# Changing a minibinder against a Halomicrobium ArsR regulator

The most distinctive residue at this site is a phenylalanine, a large aromatic ring in a target helix otherwise rich in small side chains. The target is an ArsR family transcriptional regulator from Halomicrobium, possibly just one domain of it, and the binder is a 93-residue helical miniprotein.

Target sequence: MDGPDSDDTAWHVVAEHDDAAALIDTLLELDPEASFTKTELSDRADVPLKSLYLNGTLDAVTELGLLEKRERDGEEPLYSVDDDSDAFAAARSFGNVTRAAASTEP

Starting binder: SLSPEEIEEIKERLAELLEEMEDEFMELVEKYPGASADEQVKLINEVAKVYAEKLREALKGLEPEERERIAKKVHHEALKIFFKVMFEFKRRQ

Predicted complex (target, then binder):
């Protein structure tokens, strides 16, 4: 459609919300072979479940390519990190640089 | 141990550093509007390394428990800045 690219909207959602940053920080350390429900992601990121839903955070990080959503017949969807995506690689690279700011060495 | 005022001064310094980093990132957007995604990330990370060192130094002034808590918040703010800058690069294309 002629509105903002859905990719543009997803980048904006992530930029505006602390809970999205917390989720992404968690995603960067997840096992790419593992799958999670939205409740498990909420618990891991220490982000309220309704925050992930109401702000469109979960949808935004999926649209950016950080998560892959798998629908299941009769069960809630599972999510796994998409560590092959360009967005994931970029976020991981930047996150590694900035997470080092928290470390101290003897 | 640090007084509440001393902790607040460190938080203000951290916020100042994050704002300076964001400003430098926005200068990259202005200077390199045609940069590829790989080039954008490399340019961003070169600036980020400078500020990561400055942020680490400011964080060392905090007691270990407070340092860990505040460092996590600083890291999340940096991620928000990163996505804001990547959005600006994309918008300029």
């Amino acid at each position: 459609m002629d509105g903002p690219d859905s990719d543009d909207t997803a980048w904006h959602v992530v930029a505006e919300h602390d809970d999205a940053a917390a989720l992404i920080d968690t995603l960067l350390e997840l096992d790419p072979e593992a799958s999670f429900t939205k409740t498990e992601l909420s618990d891991r990121a220490d982000v309220p479940l309704k925050s992930l839903y109401l702000n469109g955070t979960l949808d935004a990080v999926t649209e950016l390519g950080l998560l892959e959503k798998r629908e299941r017949d009769g069960e809630e969807p599972l999510y796994s990190v998409d560590d092959d995506s360009d967005a994931f690689a970029a976020a991981r690279s930047f996150g590694n640089v900035t997470r080092a700011a928290a470390s101290t060495e003897p | 141990s640090l007084s509440p005022e001393e902790i607040e001064e460190i938080k203000e310094r951290l916020a100042e550093l994050l704002e300076e980093m964001e400003d430098e990132f926005m200068e990259l957007v202005e200077k390199y509007p045609g940069a590829s995604a790989d080039e954008q990330v490399k340019l961003i990370n070169e600036v980020a390394k400078v500020y990561a060192e400055k942020l680490r130094e400011a964080l060392k002034g905090l007691e270990p428990e407070e340092r860990e808590r505040i460092a996590k918040k600083v890291h999340h703010e940096a991620l928000k800045i990163f996505f804001k800058v990547m959005f600006e690069f994309k918008r300029r294309q």

All structures and binding outcomes here are computed, and none has been checked by experiment.

The binder's second helix lies along target Ala90, Phe94 and Val97. Its third helix also meets Phe94 and reaches across to target Trp11, Asp18 and Asp25. Each design changes the best binder so far, the incumbent, and is compared with it.

## Arginine 56 to tyrosine, leucine 79 to glutamine

These changes produce much looser predicted binding than the starting binder. Binder Arg56 hydrogen-bonds to the backbone of target Ser103, which tyrosine only grazes. Binder Leu79 rests against target Asp25 and Phe94, while glutamine makes only faint contact. A polar amide probably suits the space beside that ring poorly, though either change could be responsible. The starting binder stays.

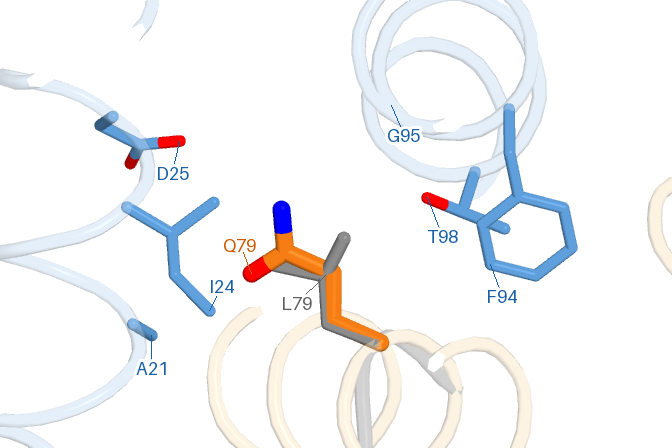
Leucine 79 to glutamine near target Ile24, Asp25 and Phe94, with the old side chain gray (overlaid on the new pose), the new one orange and target residues blue. Dashes in these pictures mark polar contacts in a single prediction; the text counts only contacts that most of the models share.

## Alanine 37 to phenylalanine, arginine 91 to lysine

This pair seems to enhance affinity in the model. Binder Ala37, in the second helix, has no steady target contact, but phenylalanine reaches target Trp11, Asp86 and Ala90. Binder position 91 makes no steady contact either way. The added aromatic surface is the likelier explanation, although it is not tested alone. Both changes carry forward.

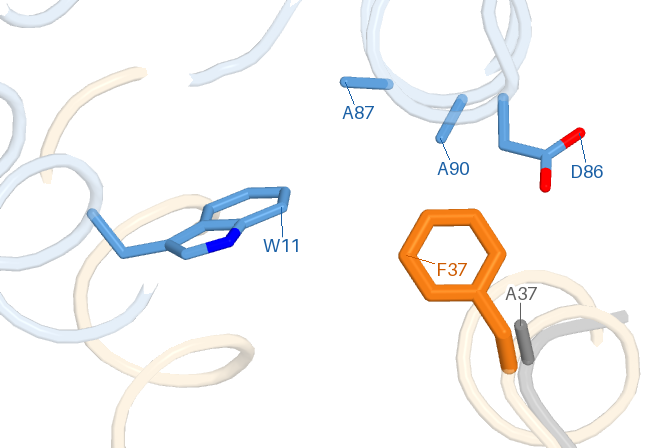
Alanine 37 to phenylalanine, with target Trp11, Asp86, Ala87 and Ala90.

## Alanine 71 to arginine, alanine 78 to asparagine, phenylalanine 87 to methionine

The resulting complex is predicted to be about as tight as the incumbent's. In the binder's third helix, Arg71 gives up alanine's contact with target Ala102, while Asn78 still meets target Phe94 and Thr98. Binder Met87 keeps target Trp11 and His12 but loses Asp8, suggesting that a ring is dispensable here. The incumbent stays.

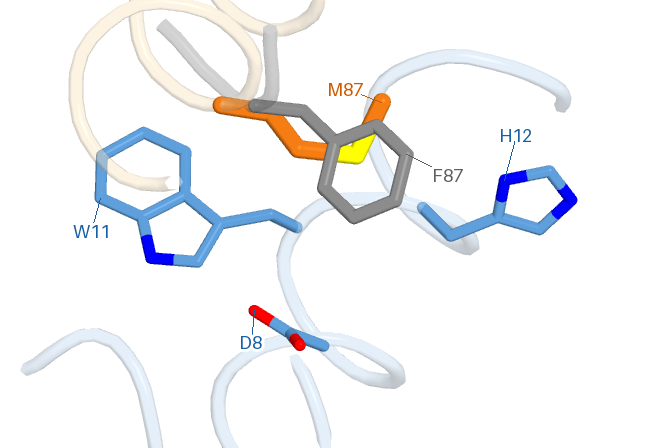
Phenylalanine 87 to methionine, with target Asp8, Trp11 and His12.

## Alanine 78, lysine 80 and phenylalanine 82 to methionine

With these three methionines, the binder's predicted engagement is impaired. Binder Met80 cannot make lysine's salt bridge to target Asp18. Binder Met78 trades target Phe94 for Ala101, and binder Met82 keeps Phe94 but loses target Ala90. Binder Phe25 and Ala48 also lose Phe94, so both the missing charge pair and rearranged packing may contribute. None is kept.

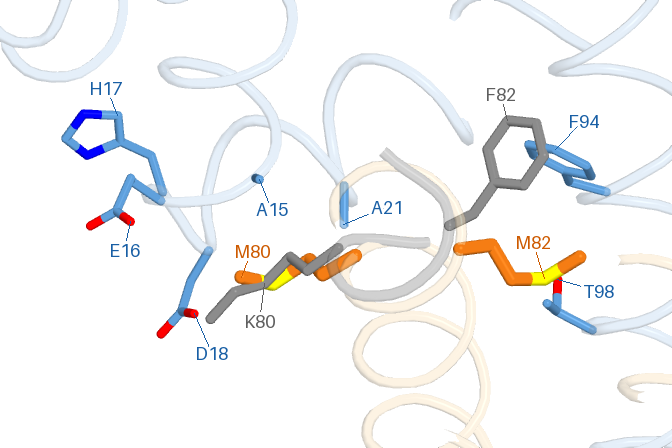
Lysine 80 and phenylalanine 82 to methionine, with target residues including Asp18, Ala21 and Phe94.

## Arginine 56 to lysine, glutamate 68 to glutamine

Modelled with the target, this variant seems no different as a binder. Binder Arg56 lies against target Ala101 and Pro106 in the incumbent, while lysine meets Ala101 and Ser103. Another long, positive side chain apparently serves near the target's tail. Binder position 68 has no steady contact before or after. The incumbent stays.

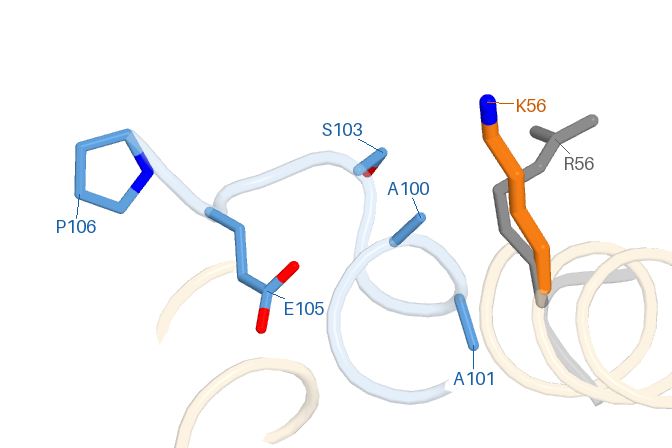
Arginine 56 to lysine, with target Ala101, Ser103 and Pro106.

## Alanine 48 to aspartate, arginine 56 to glutamate, lysine 90 to asparagine

This variant shows far poorer predicted binding. Binder Ala48 sits against target Phe94, and aspartate puts a charge against both that ring and target Val97, where shedding water is probably costly. Binder Glu56 keeps target Ala101 but loses Pro106. Binder Asn90 loses lysine's salt bridge to target Asp7 and only brushes Trp11. All three also make the binder more negative toward an acidic target. None carries forward.

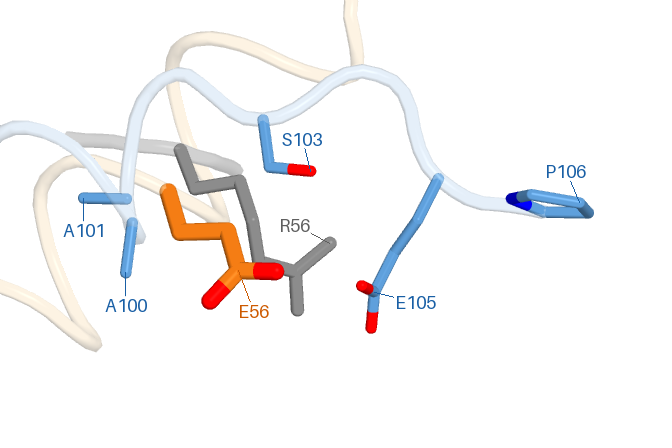
Arginine 56 to glutamate, with target Ala101, Glu105 and Pro106.

## Alanine 48 to aspartate, lysine 80 to phenylalanine

Together these produce much looser predicted binding than the incumbent. Binder Asp48 again meets target Phe94 and Val97, and binder Lys49 again loses Val97. Binder Phe80 replaces the salt bridge to target Asp18 with a ring against Glu16, His17 and Asp18. Charge on a greasy patch and grease on a charged patch are both plausible liabilities. The incumbent stays.

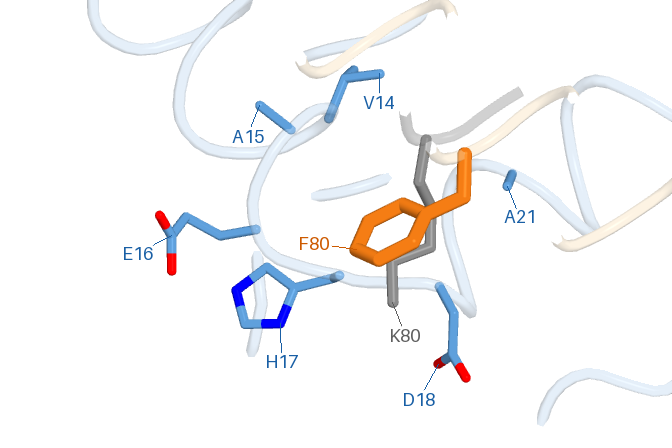
Lysine 80 to phenylalanine, with target Glu16, His17, Asp18 and Ala21.

## Glutamine 40 to methionine, alanine 52 to valine, lysine 90 to leucine

These changes seem to raise the computed affinity. Binder Ala52 touches only target Val97, whereas valine also reaches Thr98, Ala100 and Ala101, plausibly filling a shallow nonpolar space. Binder Leu90 keeps target Trp11 while giving up the salt bridge to Asp7, so that bridge looks expendable. Binder position 40 has no steady contact either way. All three carry forward, their individual shares unknown.

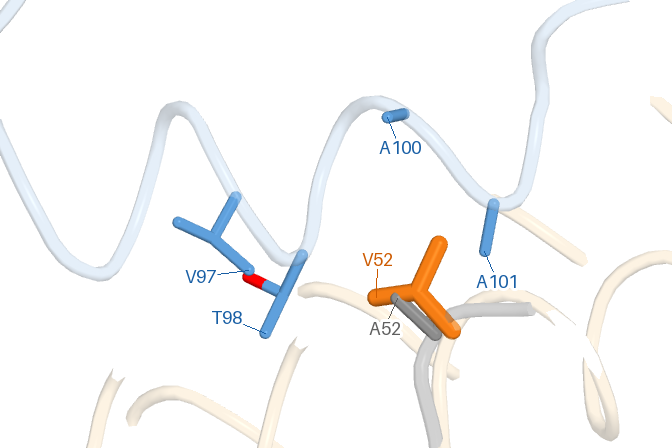
Alanine 52 to valine, with target Val97, Thr98, Ala100 and Ala101.

## Leucine 14 to alanine, phenylalanine 87 to glycine

The modelled complex is likely tighter than the incumbent's. Binder position 14, in the first helix, has no steady target contact before or after. Binder Phe87 rests on target Trp11 and His12, which glycine hardly reaches, but binder Glu88 gains a hydrogen bond to His12. Removing the ring may make room for that bond, though the contacts do not fully explain the gain. Both changes are kept.

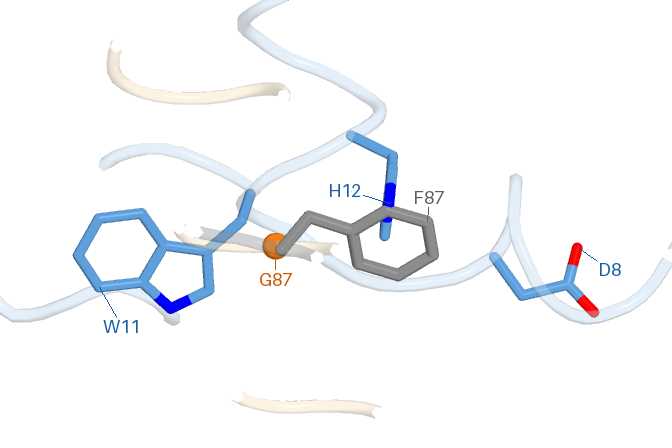
Phenylalanine 87 to glycine, with target Asp8, Trp11 and His12.

## Alanine 48 to serine, arginine 67 to histidine

If the binder takes on this pair, its predicted engagement is preserved. Binder Ser48 only skims target Phe94, where alanine makes steady contact, but it is small and uncharged, which may be enough. Binder His67 keeps arginine's contact with target Thr104 and adds Ala102. The incumbent stays.

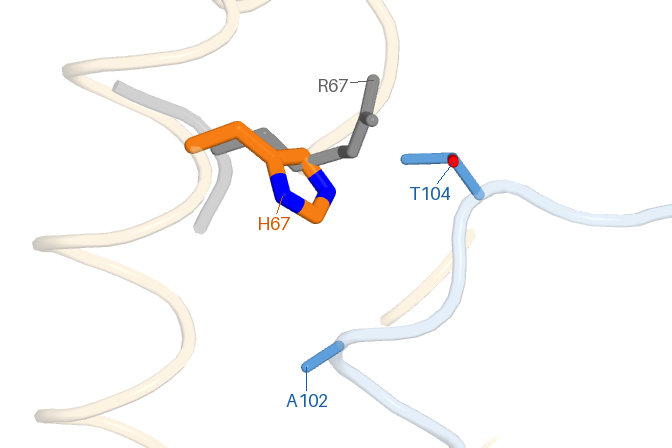
Arginine 67 to histidine, with target Ala102 and Thr104.

## Arginine 67 to tryptophan, histidine 76 to valine

In the model, this variant appears to be a weaker binder. Binder Trp67 keeps target Thr104, adds Ala102 and hydrogen-bonds to the backbone of Ala101. However, binder Val76 loses histidine's hydrogen bond to target Asp25 and its packing on Ala21 and Ala22. That loss probably outweighs the gains at the tail. Neither change is kept.

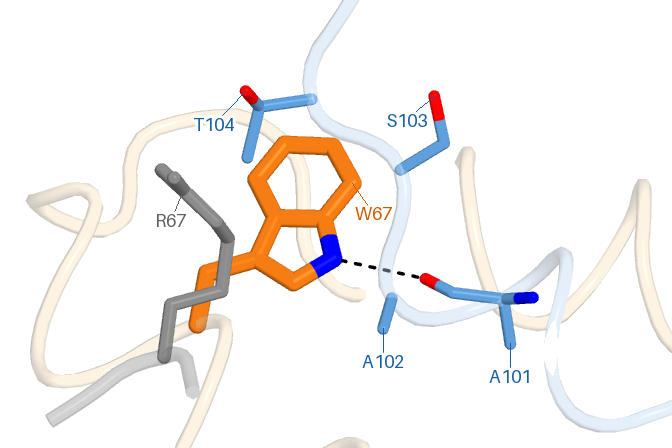
Arginine 67 to tryptophan, with target Ala101, Ala102 and Thr104.

## Alanine 78 to valine, leucine 79 to methionine, glutamate 88 to glutamine

This variant shows poorer predicted binding. Binder Val78 keeps target Phe94 but loses Thr98, and binder Gln88 loses the hydrogen bond to target His12. Binder Met79 adds target Ala21 and Ile24 to leucine's contact with Asp25, yet binder His75 loses target Gly95 and Arg99. The new shapes may unsettle the third helix. The incumbent stays.

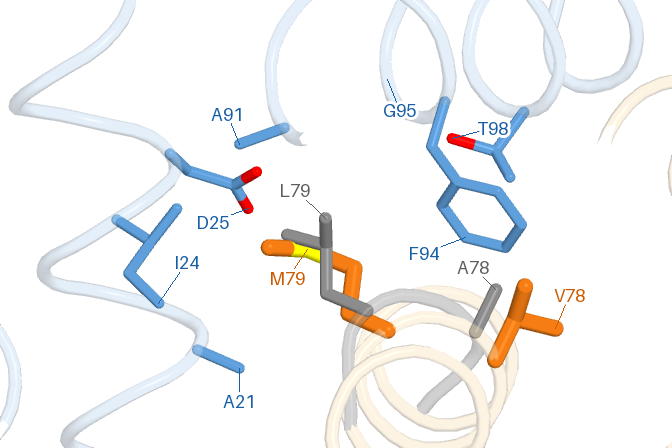
Leucine 79 to methionine and alanine 78 to valine, with target Ile24, Asp25, Phe94 and Thr98.

## Alanine 48 to leucine, leucine 55 to methionine

These changes produce looser predicted binding. Binder Leu48 touches target Val97 and Thr98 as well as Phe94, but binder Asn45 and Lys49 lose Val97, and binder Val52 loses Thr98. The larger side chain may prop the helices apart. Binder Met55 gives up only a faint contact with target Ala101. Neither carries forward.

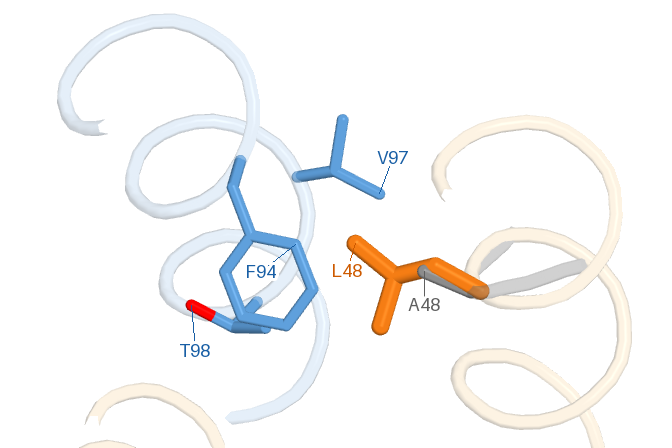
Alanine 48 to leucine, with target Phe94, Val97 and Thr98.

## Arginine 67 to asparagine, phenylalanine 82 to leucine

This pair seems to leave the computed affinity intact. Binder Asn67 loses target Thr104 and just brushes Ala102. Binder Leu82 loses target Ala90 but stays on Phe94, so a ring appears optional. Methionine at 82 makes the same trade, which points toward its companion changes as the earlier problem. The incumbent stays.

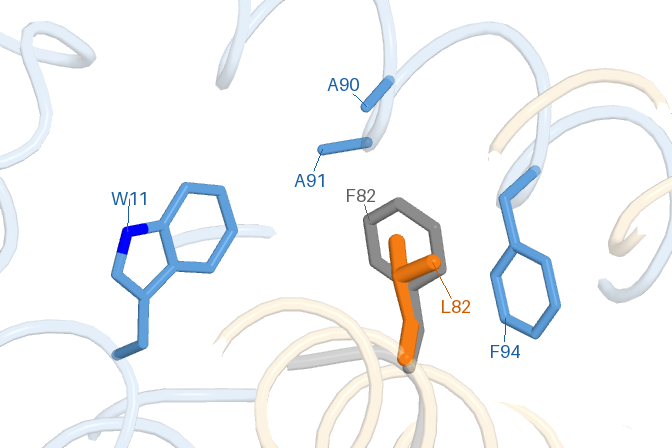
Phenylalanine 82 to leucine, with target Trp11, Ala90, Ala91 and Phe94.

## Lysine 49 to arginine, glycine 61 to aspartate, proline 64 to glutamate

The modelled complex is likely no different in strength from the incumbent's. Binder Arg49 lies on target Val97 as lysine does, presumably using its similar hydrocarbon stem. Binder positions 61, in a loop, and 64, early in the third helix, have no steady target contact before or after. The incumbent stays.

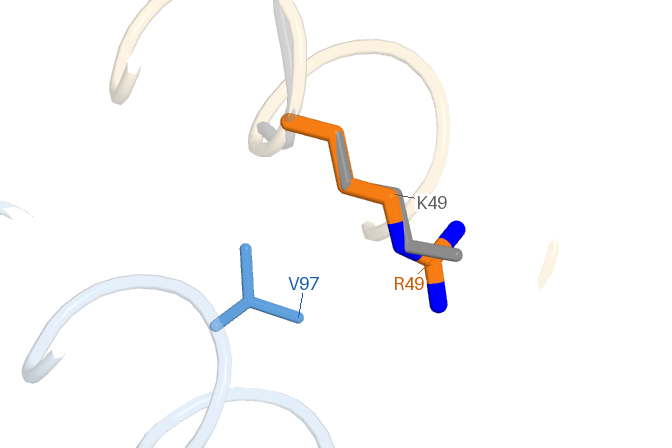
Lysine 49 to arginine, with target Val97.

## Arginine 56 to glutamine, leucine 59 to tyrosine

With these changes, predicted engagement is preserved. Binder Arg56 hydrogen-bonds to the backbone of target Ser103 and Glu105 in the incumbent, while glutamine bonds to the backbone of Ala100 instead. Binder Tyr59 firms up leucine's faint contact with target Ala101. A positive charge at 56 thus looks optional, at least alongside this tyrosine. Neither change is kept.

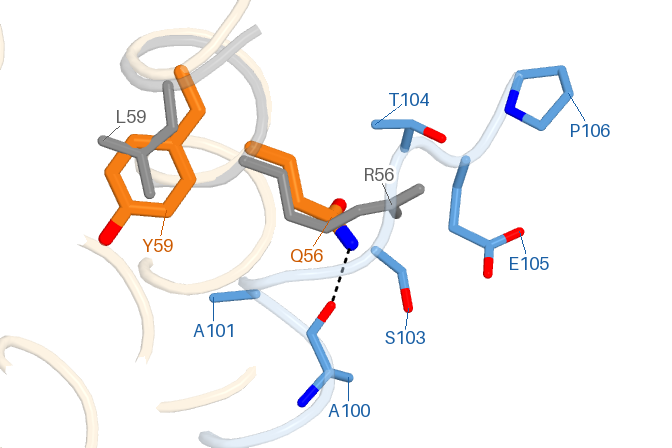
Arginine 56 to glutamine and leucine 59 to tyrosine, with target Ala100, Ala101, Ser103 and Glu105.

## Alanine 78 to proline, lysine 91 to glutamine

This variant appears to bind more weakly in the model. Binder Pro78 keeps target Phe94 and Thr98, but proline lacks the backbone hydrogen a helix needs and may distort the third helix. Binder His75 loses its hydrogen bond to target Thr98, and binder Glu88 its bond to target His12. Binder Gln91 grazes target Ser6 and His12, where lysine has no steady contact. The incumbent stays.

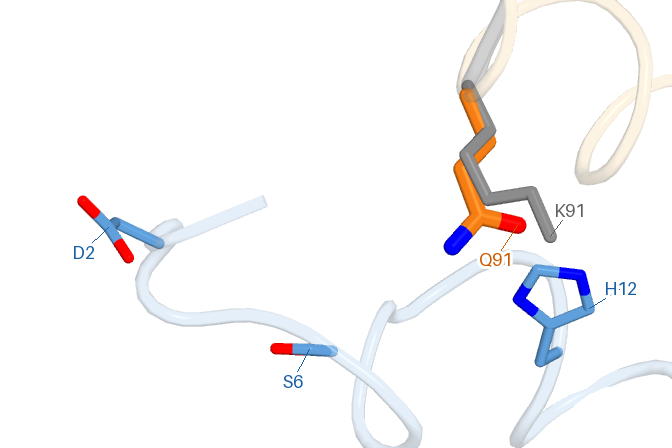
Lysine 91 to glutamine, with target Asp2, Ser6 and His12.

## What this target wants from a binder

The best design overall is the one that introduces Ala14 and Gly87, and it also carries Phe37, Met40, Val52, Leu90 and Lys91. Its modelled interface is confident, and its predicted binding is far better than the starting binder's.

Final binder: SLSPEEIEEIKERAAELLEEMEDEFMELVEKYPGASFDEMVKLINEVAKVYVEKLREALKGLEPEERERIAKKVHHEALKIFFKVMGEFLKRQ

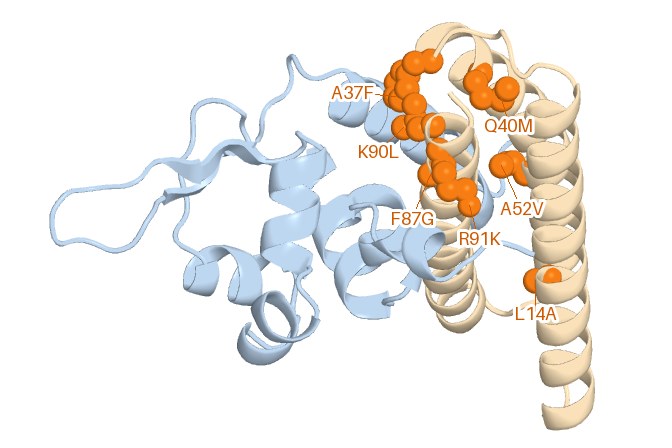
The whole final complex, with the target pale blue, the binder pale orange and side chains that differ from the start as orange spheres.

The predictions favor a close, nonpolar fit around target Phe94, supplied by binder Phe25, Ile44, Ala48, Ala78 and Phe82. Position 48 does best small and uncharged, and 82 accepts leucine. Alanine suits 78, where asparagine is tolerated. Valine at 52 covers target Val97 and its neighbors, while binder Phe37, Phe83, Met86 and Leu90 surround target Trp11.

They also favor keeping the polar partners: binder Lys80 for target Asp18, binder His75 and His76 for target Asp25, and binder Glu88 for target His12, with little bulk needed at 87. Binder positions 56 and 67, facing the target's tail, allow several polar side chains.

The weaker predictions argue against charge or bulk at binder position 48, methionine, valine or proline at 78, replacing Leu79, and nonpolar residues at 76 or 80. Tyrosine and glutamate at 56 are also suspect. Every design combines changes, so these single-position preferences remain inferences.